Minibinder mutations against a TrmH family RNA methyltransferase

The binder covers a patch of loops and helices on a TrmH family RNA methyltransferase from Candidatus Saccharibacteria. On this surface, isoleucine, leucine, tyrosine and proline side chains lie among polar and charged ones, including lysines and an arginine. All structures and binding effects described here are computed, not measured.

Target sequence: MDSKKGKAVAREIHLILHNIRSILNVGAILRTAEGLGAERVIFSGYTPTPLPVSKELPHIAENITAKIHKTALGAEAYLNLAATDNIIQILEDYHAEGFQLVGLENNFNDPRLIQINSPNFQKQIGQKIVLILGEEVEGISDELKALCDRFVEIPMVGRKESFNVSVATGMILYELKCYNIENRS

Starting binder, 89 residues: MKSYNSPEEALQYIDFYIFYFDDLLDDDDFDDDGDELSDEDLEELIQYRQEKFESFGTDDEEANEKYEKKMEKLKEKIEEYKEKKKKKQ

Predicted starting complex, target first:
Amino acid sequence: MDSKKGKAVAREIHLILHNIRSILNVGAILRTAEGLGAERVIFSGYTPTPLPVSKELPHIAENITAKIHKTALGAEAYLNLAATDNIIQILEDYHAEGFQLVGLENNFNDPRLIQINSPNFQKQIGQKIVLILGEEVEGISDELKALCDRFVEIPMVGRKESFNVSVATGMILYELKCYNIENRS
Amino acid sequence: MKSYNSPEEALQYIDFYIFYFDDLLDDDDFDDDGDELSDEDLEELIQYRQEKFESFGTDDEEANEKYEKKMEKLKEKIEEYKEKKKKKQ
Repeated sequence: MDSKKGKAVAREIHLILHNIRSILNVGAILRTAEGLGAERVIFSGYTPTPLPVSKELPHIAENITAKIHKTALGAEAYLNLAATDNIIQILEDYHAEGFQLVGLENNFNDPRLIQINSPNFQKQIGQKIVLILGEEVEGISDELKALCDRFVEIPMVGRKESFNVSVATGMILYELKCYNIENRS
Repeated sequence: MKSYNSPEEALQYIDFYIFYFDDLLDDDDFDDDGDELSDEDLEELIQYRQEKFESFGTDDEEANEKYEKKMEKLKEKIEEYKEKKKKKQ
């Protein structure tokens, strides 16, 4: 599997999928996370969660695992997957370990927000980060936002208000893992 | 440290399963026989969600009204799933 050429990427990126509703989005995010080299993916809340890390009823977990596989296409087998029952605690633990907590949001009027196309984007995002993904419509709760150090947004130039979460995740991960891409084309 | 086991979280899981069955009903691959949920699986899901909500106590009228509406909607989606499953057979 040839994921990159001509670039050394030092950033350590862990993903937290918090209350993602769509099984299709979860599988797509897992495929993207594997392809771009995320170090860990953590399932939180009601996010569809595959076996063996799922805590759902066994036959429901089997069904969810099969549906995730349809879009993840086996990528989930190569990832470091975990689940948490306490997202606040795990975020605090990451913070104590020196990780920067980064939320994916749009149209958030807050000084912590950085657009992916900002000239200083790469300097303002740390070398060890947790990227937090929220619910497709409601985003990240205010309680979790209070714990984040930064937020990243992809500016929208068309008429839609946001990208699908799996697409946005791919754009952000690519930029953070492969930020010197002009030498690759 | 906060527990995620609250009445609000229990209601959120019921909402999730409403969307989960909507996704299953819209899935073009509905015929994937290895992944079908039996009537017993569906009854266990309903009972588990009911028991989870009831474990927090039931004196909050607003929460109980939300629960009843959401459970009714979940049961409707489950019946649609059962009917679609029968047509496949």

The binder meets the target through helix 1, helix 2 and the acidic loop between them. Each round mutates the template, meaning the best design so far.

1. For the binder carrying Y17H+Y20V+Y48T, predicted association is strongly disfavored relative to the starting template. In helix 1, Y17 hydrogen-bonds to target E56 and rests on I60, while Y20 lies against target I23 and I64 and bonds to N63. Y48 in helix 2 covers target L57. With these rings replaced by smaller side chains, the binder cannot be placed reliably.

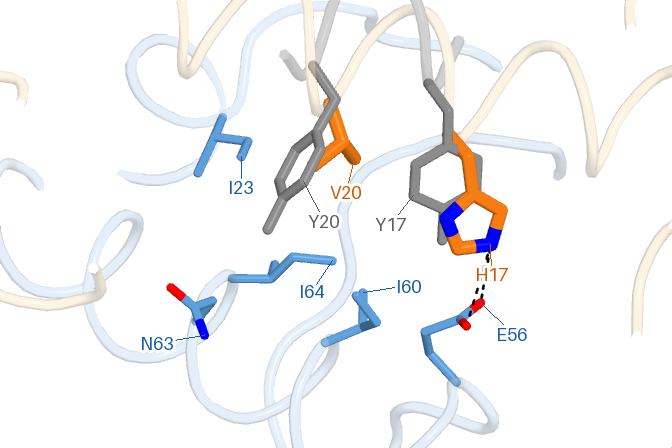
Y20V and Y17H beside target I23, E56, I60, N63 and I64, with old side chains gray, new ones orange and target residues blue. Here and below, any dashes link polar atoms that lie close in one sampled model; only those that persist from model to model count as bonds in the text.

2. The binder is changed by Y17H alone, and predicted binding is impaired. Its position on the target is again uncertain. Histidine may be too short and polar to reach target E56 and cover I60 as tyrosine does. The milder loss suggests that Y20V, Y48T or both add to the damage in round 1.

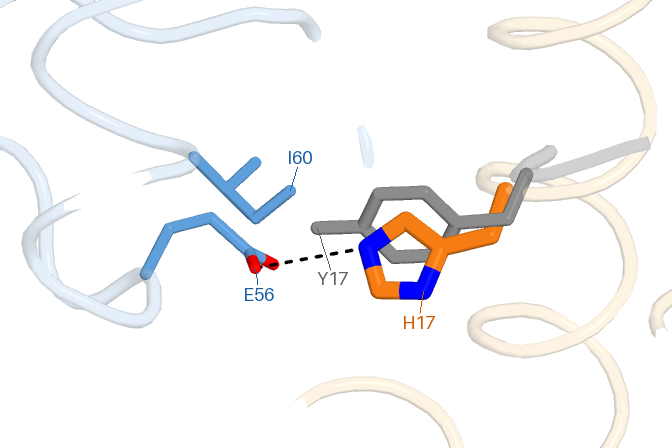
Y17H with target E56 and I60.

3. The verdict on F16Y+F19K+Y48L is sharply reduced binding in the prediction. In the template, helix 1 sets F16 against target Y46 and P48 and F19 against target R21, while Y48 meets target L57. The mutant has no dependable bound structure, and this round cannot separate the mutations' effects.

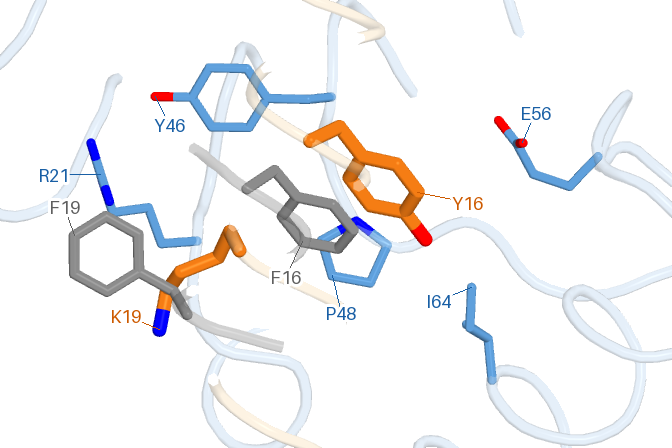
F16Y and F19K with target R21, Y46, P48, E56 and I64.

4. Relative to the template, E44R is expected to bind worse. E44 in helix 2 leans on target L57, and the arginine variant has no well-defined placement. That contact alone does not explain why reversing the charge hurts.

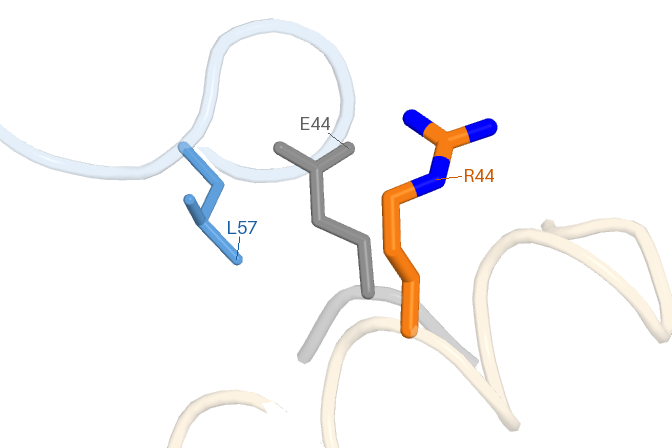
E44R with target L57.

5. For the binder carrying D35Y, modelled association is favored over the template. This loop position keeps its backbone hydrogen bond to target N63, and the new ring lies against target E62 and A66, plausibly covering helix surface that aspartate leaves open. Elsewhere, D31 and D33 gain salt bridges to target K67, and F16 reaches target R21. D35Y enters the template.

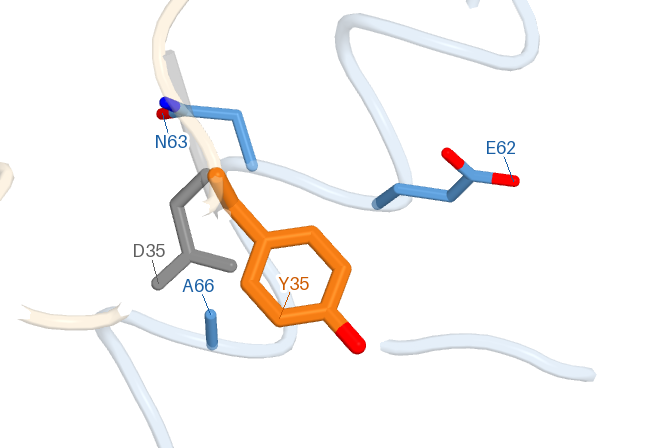
D35Y with target E62, N63 and A66.

6. The binder is changed by R49Y, and what follows is a predicted impairment. R49 in helix 2 only grazes target E56, whereas tyrosine hydrogen-bonds to it. However, D41 loses its hydrogen bond to target H59 and E44 leaves target L57, so the new bond may come at the expense of the helix's overall fit.

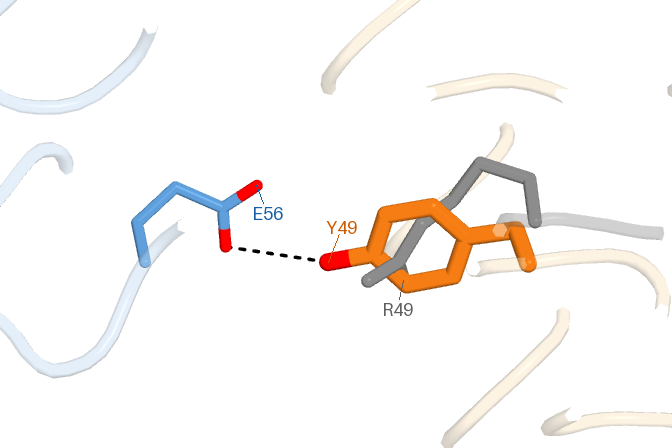
R49Y with target E56.

7. The computed verdict on F16Y is greatly reduced binding. Either ring contacts target R21, Y46 and P48, so the contacts do not explain the loss. One possibility is that the added hydroxyl is partly buried without a partner. This mutation could also account for much of the loss in round 3.

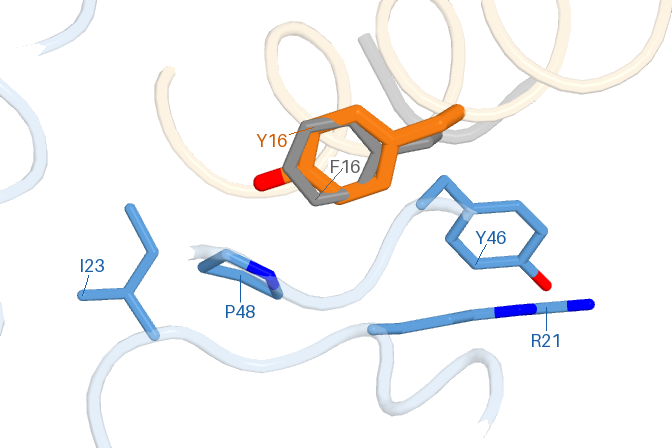
F16Y with target R21, I23, Y46 and P48.

8. Relative to the template, F30L+D31S+L45T is predicted to bind far worse. In the loop, L30 still touches target K67 and K70 but lacks F30's backbone hydrogen bond to the latter, and S31 gives up the salt bridge to target K67. In helix 2, T45 only brushes target I60, where leucine sits firmly. The salt bridge from D32 to target K70 also disappears. Lost charge pairing and nonpolar contact probably outweigh gains such as F16 reaching target I64.

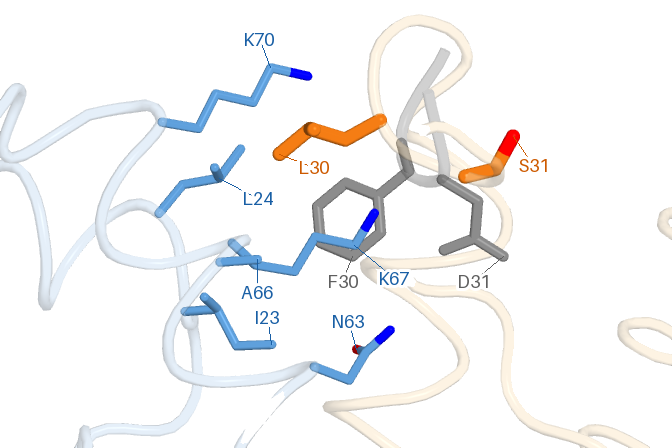
F30L and D31S with target I23, L24, N63, A66, K67 and K70.

9. For the binder carrying L24Y, association is heavily disfavored in the prediction. The template's L24, in helix 1, rests against target K67, while the mutant finds no convincing binding position. A bulky ring may not fit the space that leucine occupies.

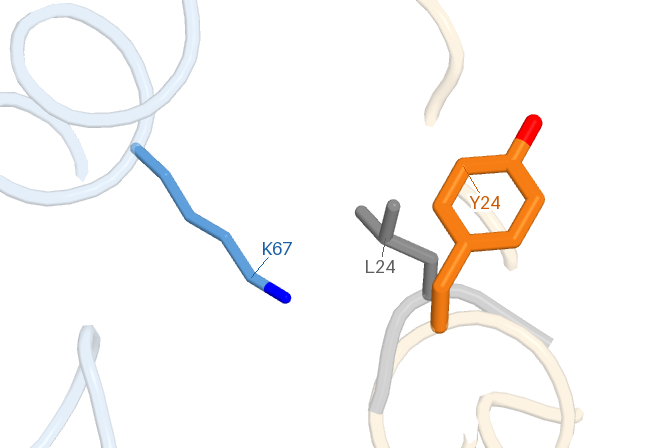
Binder mutation L24Y with target K67.

10. The binder is changed by F16I, and modelled binding is severely impaired. F16 nestles against target R21, Y46 and P48, but no reliable contacts can be assigned to isoleucine. Together with round 7, this suggests that the site prefers a flat ring with no polar tip.

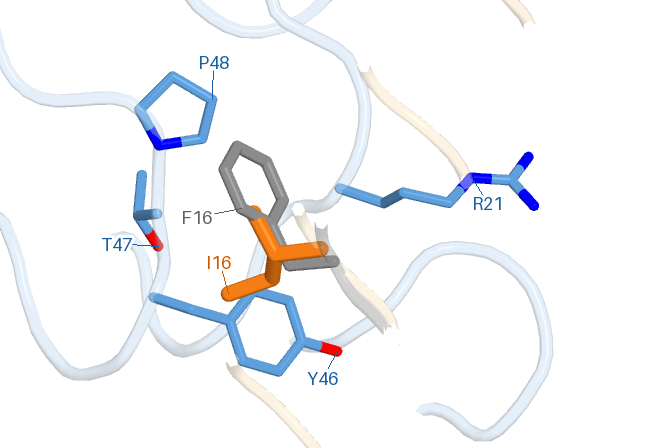
F16I overlaid on the template's pose, with target R21, Y46, T47 and P48.

11. The verdict on Y20F+D23E+D41Q is improved predicted binding. F20 stays on target I23 but drops tyrosine's contacts with target N63 and I64. Position 23 in helix 1 has no consistent partner before or after. Q41 in helix 2 touches and hydrogen-bonds to target H59 as aspartate does, and L37 gains contact with that histidine. These changes neither clearly explain the gain nor single out a mutation. All three join the template.

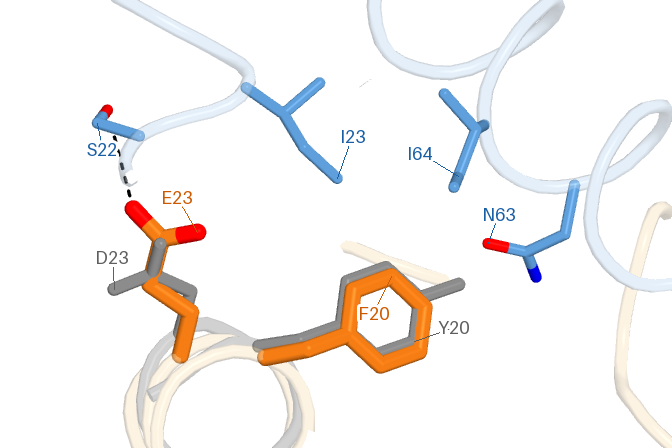
Y20F and D23E with target S22, I23, N63 and I64.

12. Relative to the template, Y48H is expected to bind about the same. Histidine keeps the contact with target L57, suggesting that a smaller ring suffices here. New hydrogen bonds from Y4 to target N86 and from D31 to target N63 bring no net benefit, and Y48 stays.

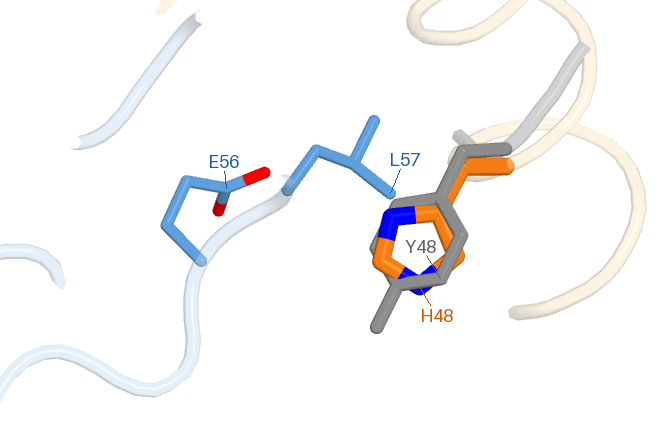
Y48H with target E56 and L57.

13. For the binder carrying L24I, computed association is on par with the template. Isoleucine sits against target K67 as leucine does, and E23 picks up contacts with target S22 and the backbone of I23. Set beside round 9, this points to a preference for a medium-sized aliphatic side chain. The template keeps leucine.

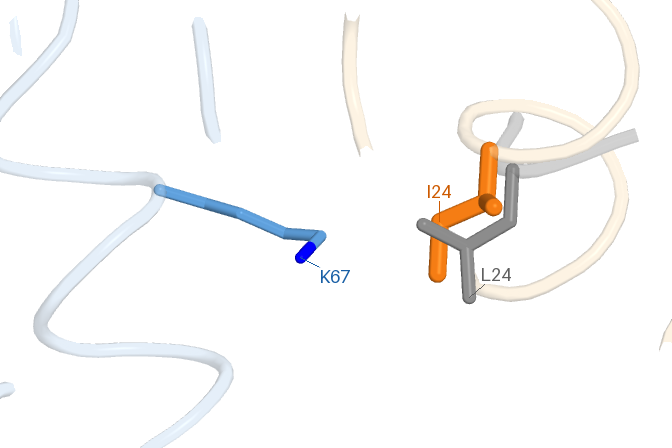
Binder mutation L24I with target K67.

14. The binder is changed by K70L, and what follows is a predicted enhancement. This position is in the binder's helix 3, where neither side chain holds a contact with the target. Elsewhere, D15 gains a salt bridge and a backbone hydrogen bond with target R21, and F20 reaches target I64. The effect is presumably indirect, perhaps through the packing of the binder's own helices. K70L is carried forward.

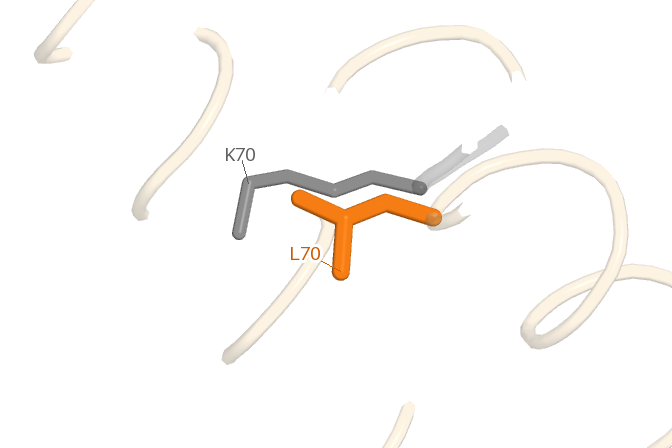
Binder mutation K70L, with no target residue near enough to show.

15. The verdict on D15W+F30L+D33L is much weaker modelled binding. In the template, D15 in helix 1 pairs with target R21, loop residue D33 pairs with target K67, and F30 lies across target I23, L24 and K67. The mutant's placement is unresolved. Removing acids that face basic residues is a plausible cause, though losing the ring may matter too.

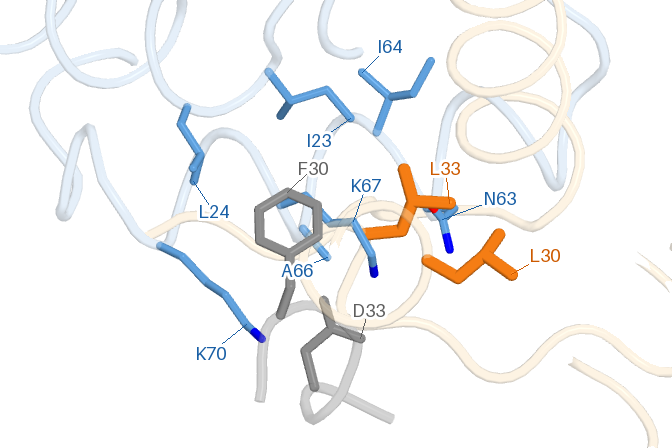
D33L and F30L overlaid on the template's pose, with target I23, L24, N63, I64, A66, K67 and K70.

16. Relative to the template, F21V is predicted to bind about equally well. Neither side chain at this helix 1 position steadily engages the target, which may explain the tolerance. F30 gains a backbone hydrogen bond to target K67, while F20 leaves target I64 and E23 leaves target S22. The template retains F21.

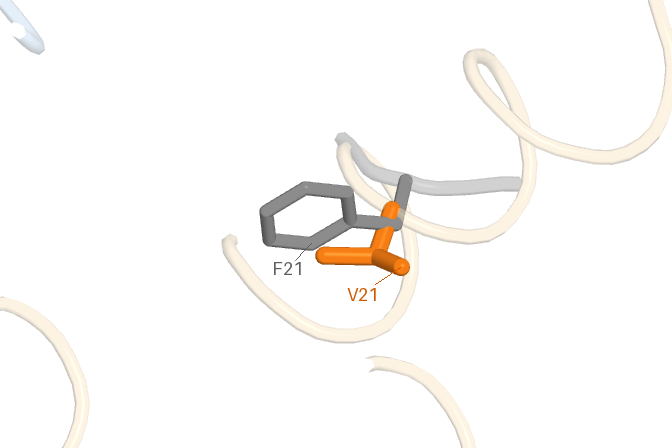
F21V, with no target residue near enough to show.

17. For the binder carrying F19S, predicted association is favored over the template. F19 in helix 1 lies against target R21 and S22, whereas serine hydrogen-bonds to that arginine. E23 gains contact with target I23 and a hydrogen bond to the backbone of target L24, and F30 settles against target K70. A small polar residue may let the helix fit this polar loop better. F19S is kept.

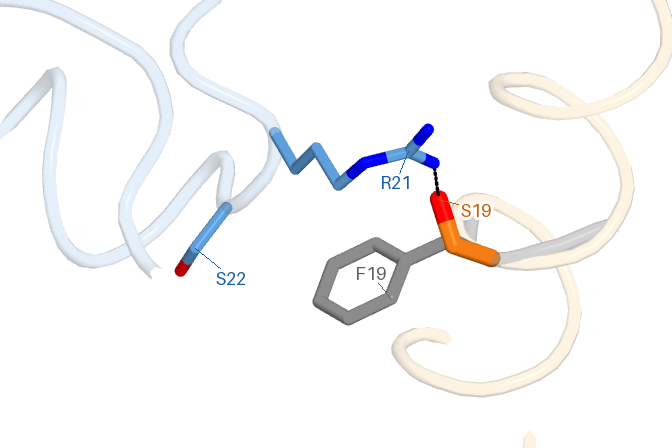
F19S with target R21 and S22.

The best design carries F19S+Y20F+D23E+D35Y+D41Q+K70L. It is predicted to bind far better than the start, and its interface is modelled with confidence.

Final sequence: MKSYNSPEEALQYIDFYISFFDELLDDDDFDDDGYELSDEQLEELIQYRQEKFESFGTDDEEANEKYEKLMEKLKEKIEEYKEKKKKKQ

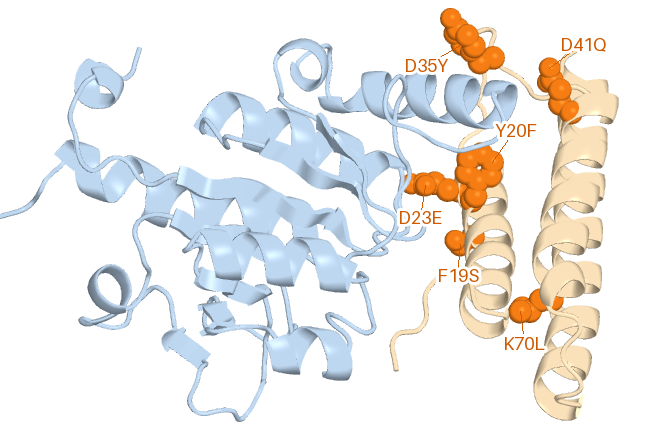
The final complex, with the target pale blue, the binder pale orange and side chains that differ from the start as orange spheres.

The predictions favor an aromatic face on helix 1: Y13 and F16 against target Y46, Y17 spanning target E56 and I60, and F20 on target I23 and I64. Beside it they favor polar partners, with D15 and a small S19 at target R21, and E23 at target S22 and the adjoining backbone. Binder position 24 accepts leucine or isoleucine.

In the loop, the favored design offers D31 and D33 to target K67, F30 to target I23, L24 and the nearby lysines, and Y35 to target E62 and A66. L37, Q41, E44, L45 and a ring at binder position 48 cover the target's L57, H59 and I60. Away from the interface, leucine is preferred to lysine at binder position 70.

The predictions argue against tyrosine or isoleucine at binder position 16, histidine at 17, tyrosine at 24 or 49, and arginine at 44. They also disfavor stripping the acids that face target R21 and K67 or shrinking F30, although those mutations appear only in combinations.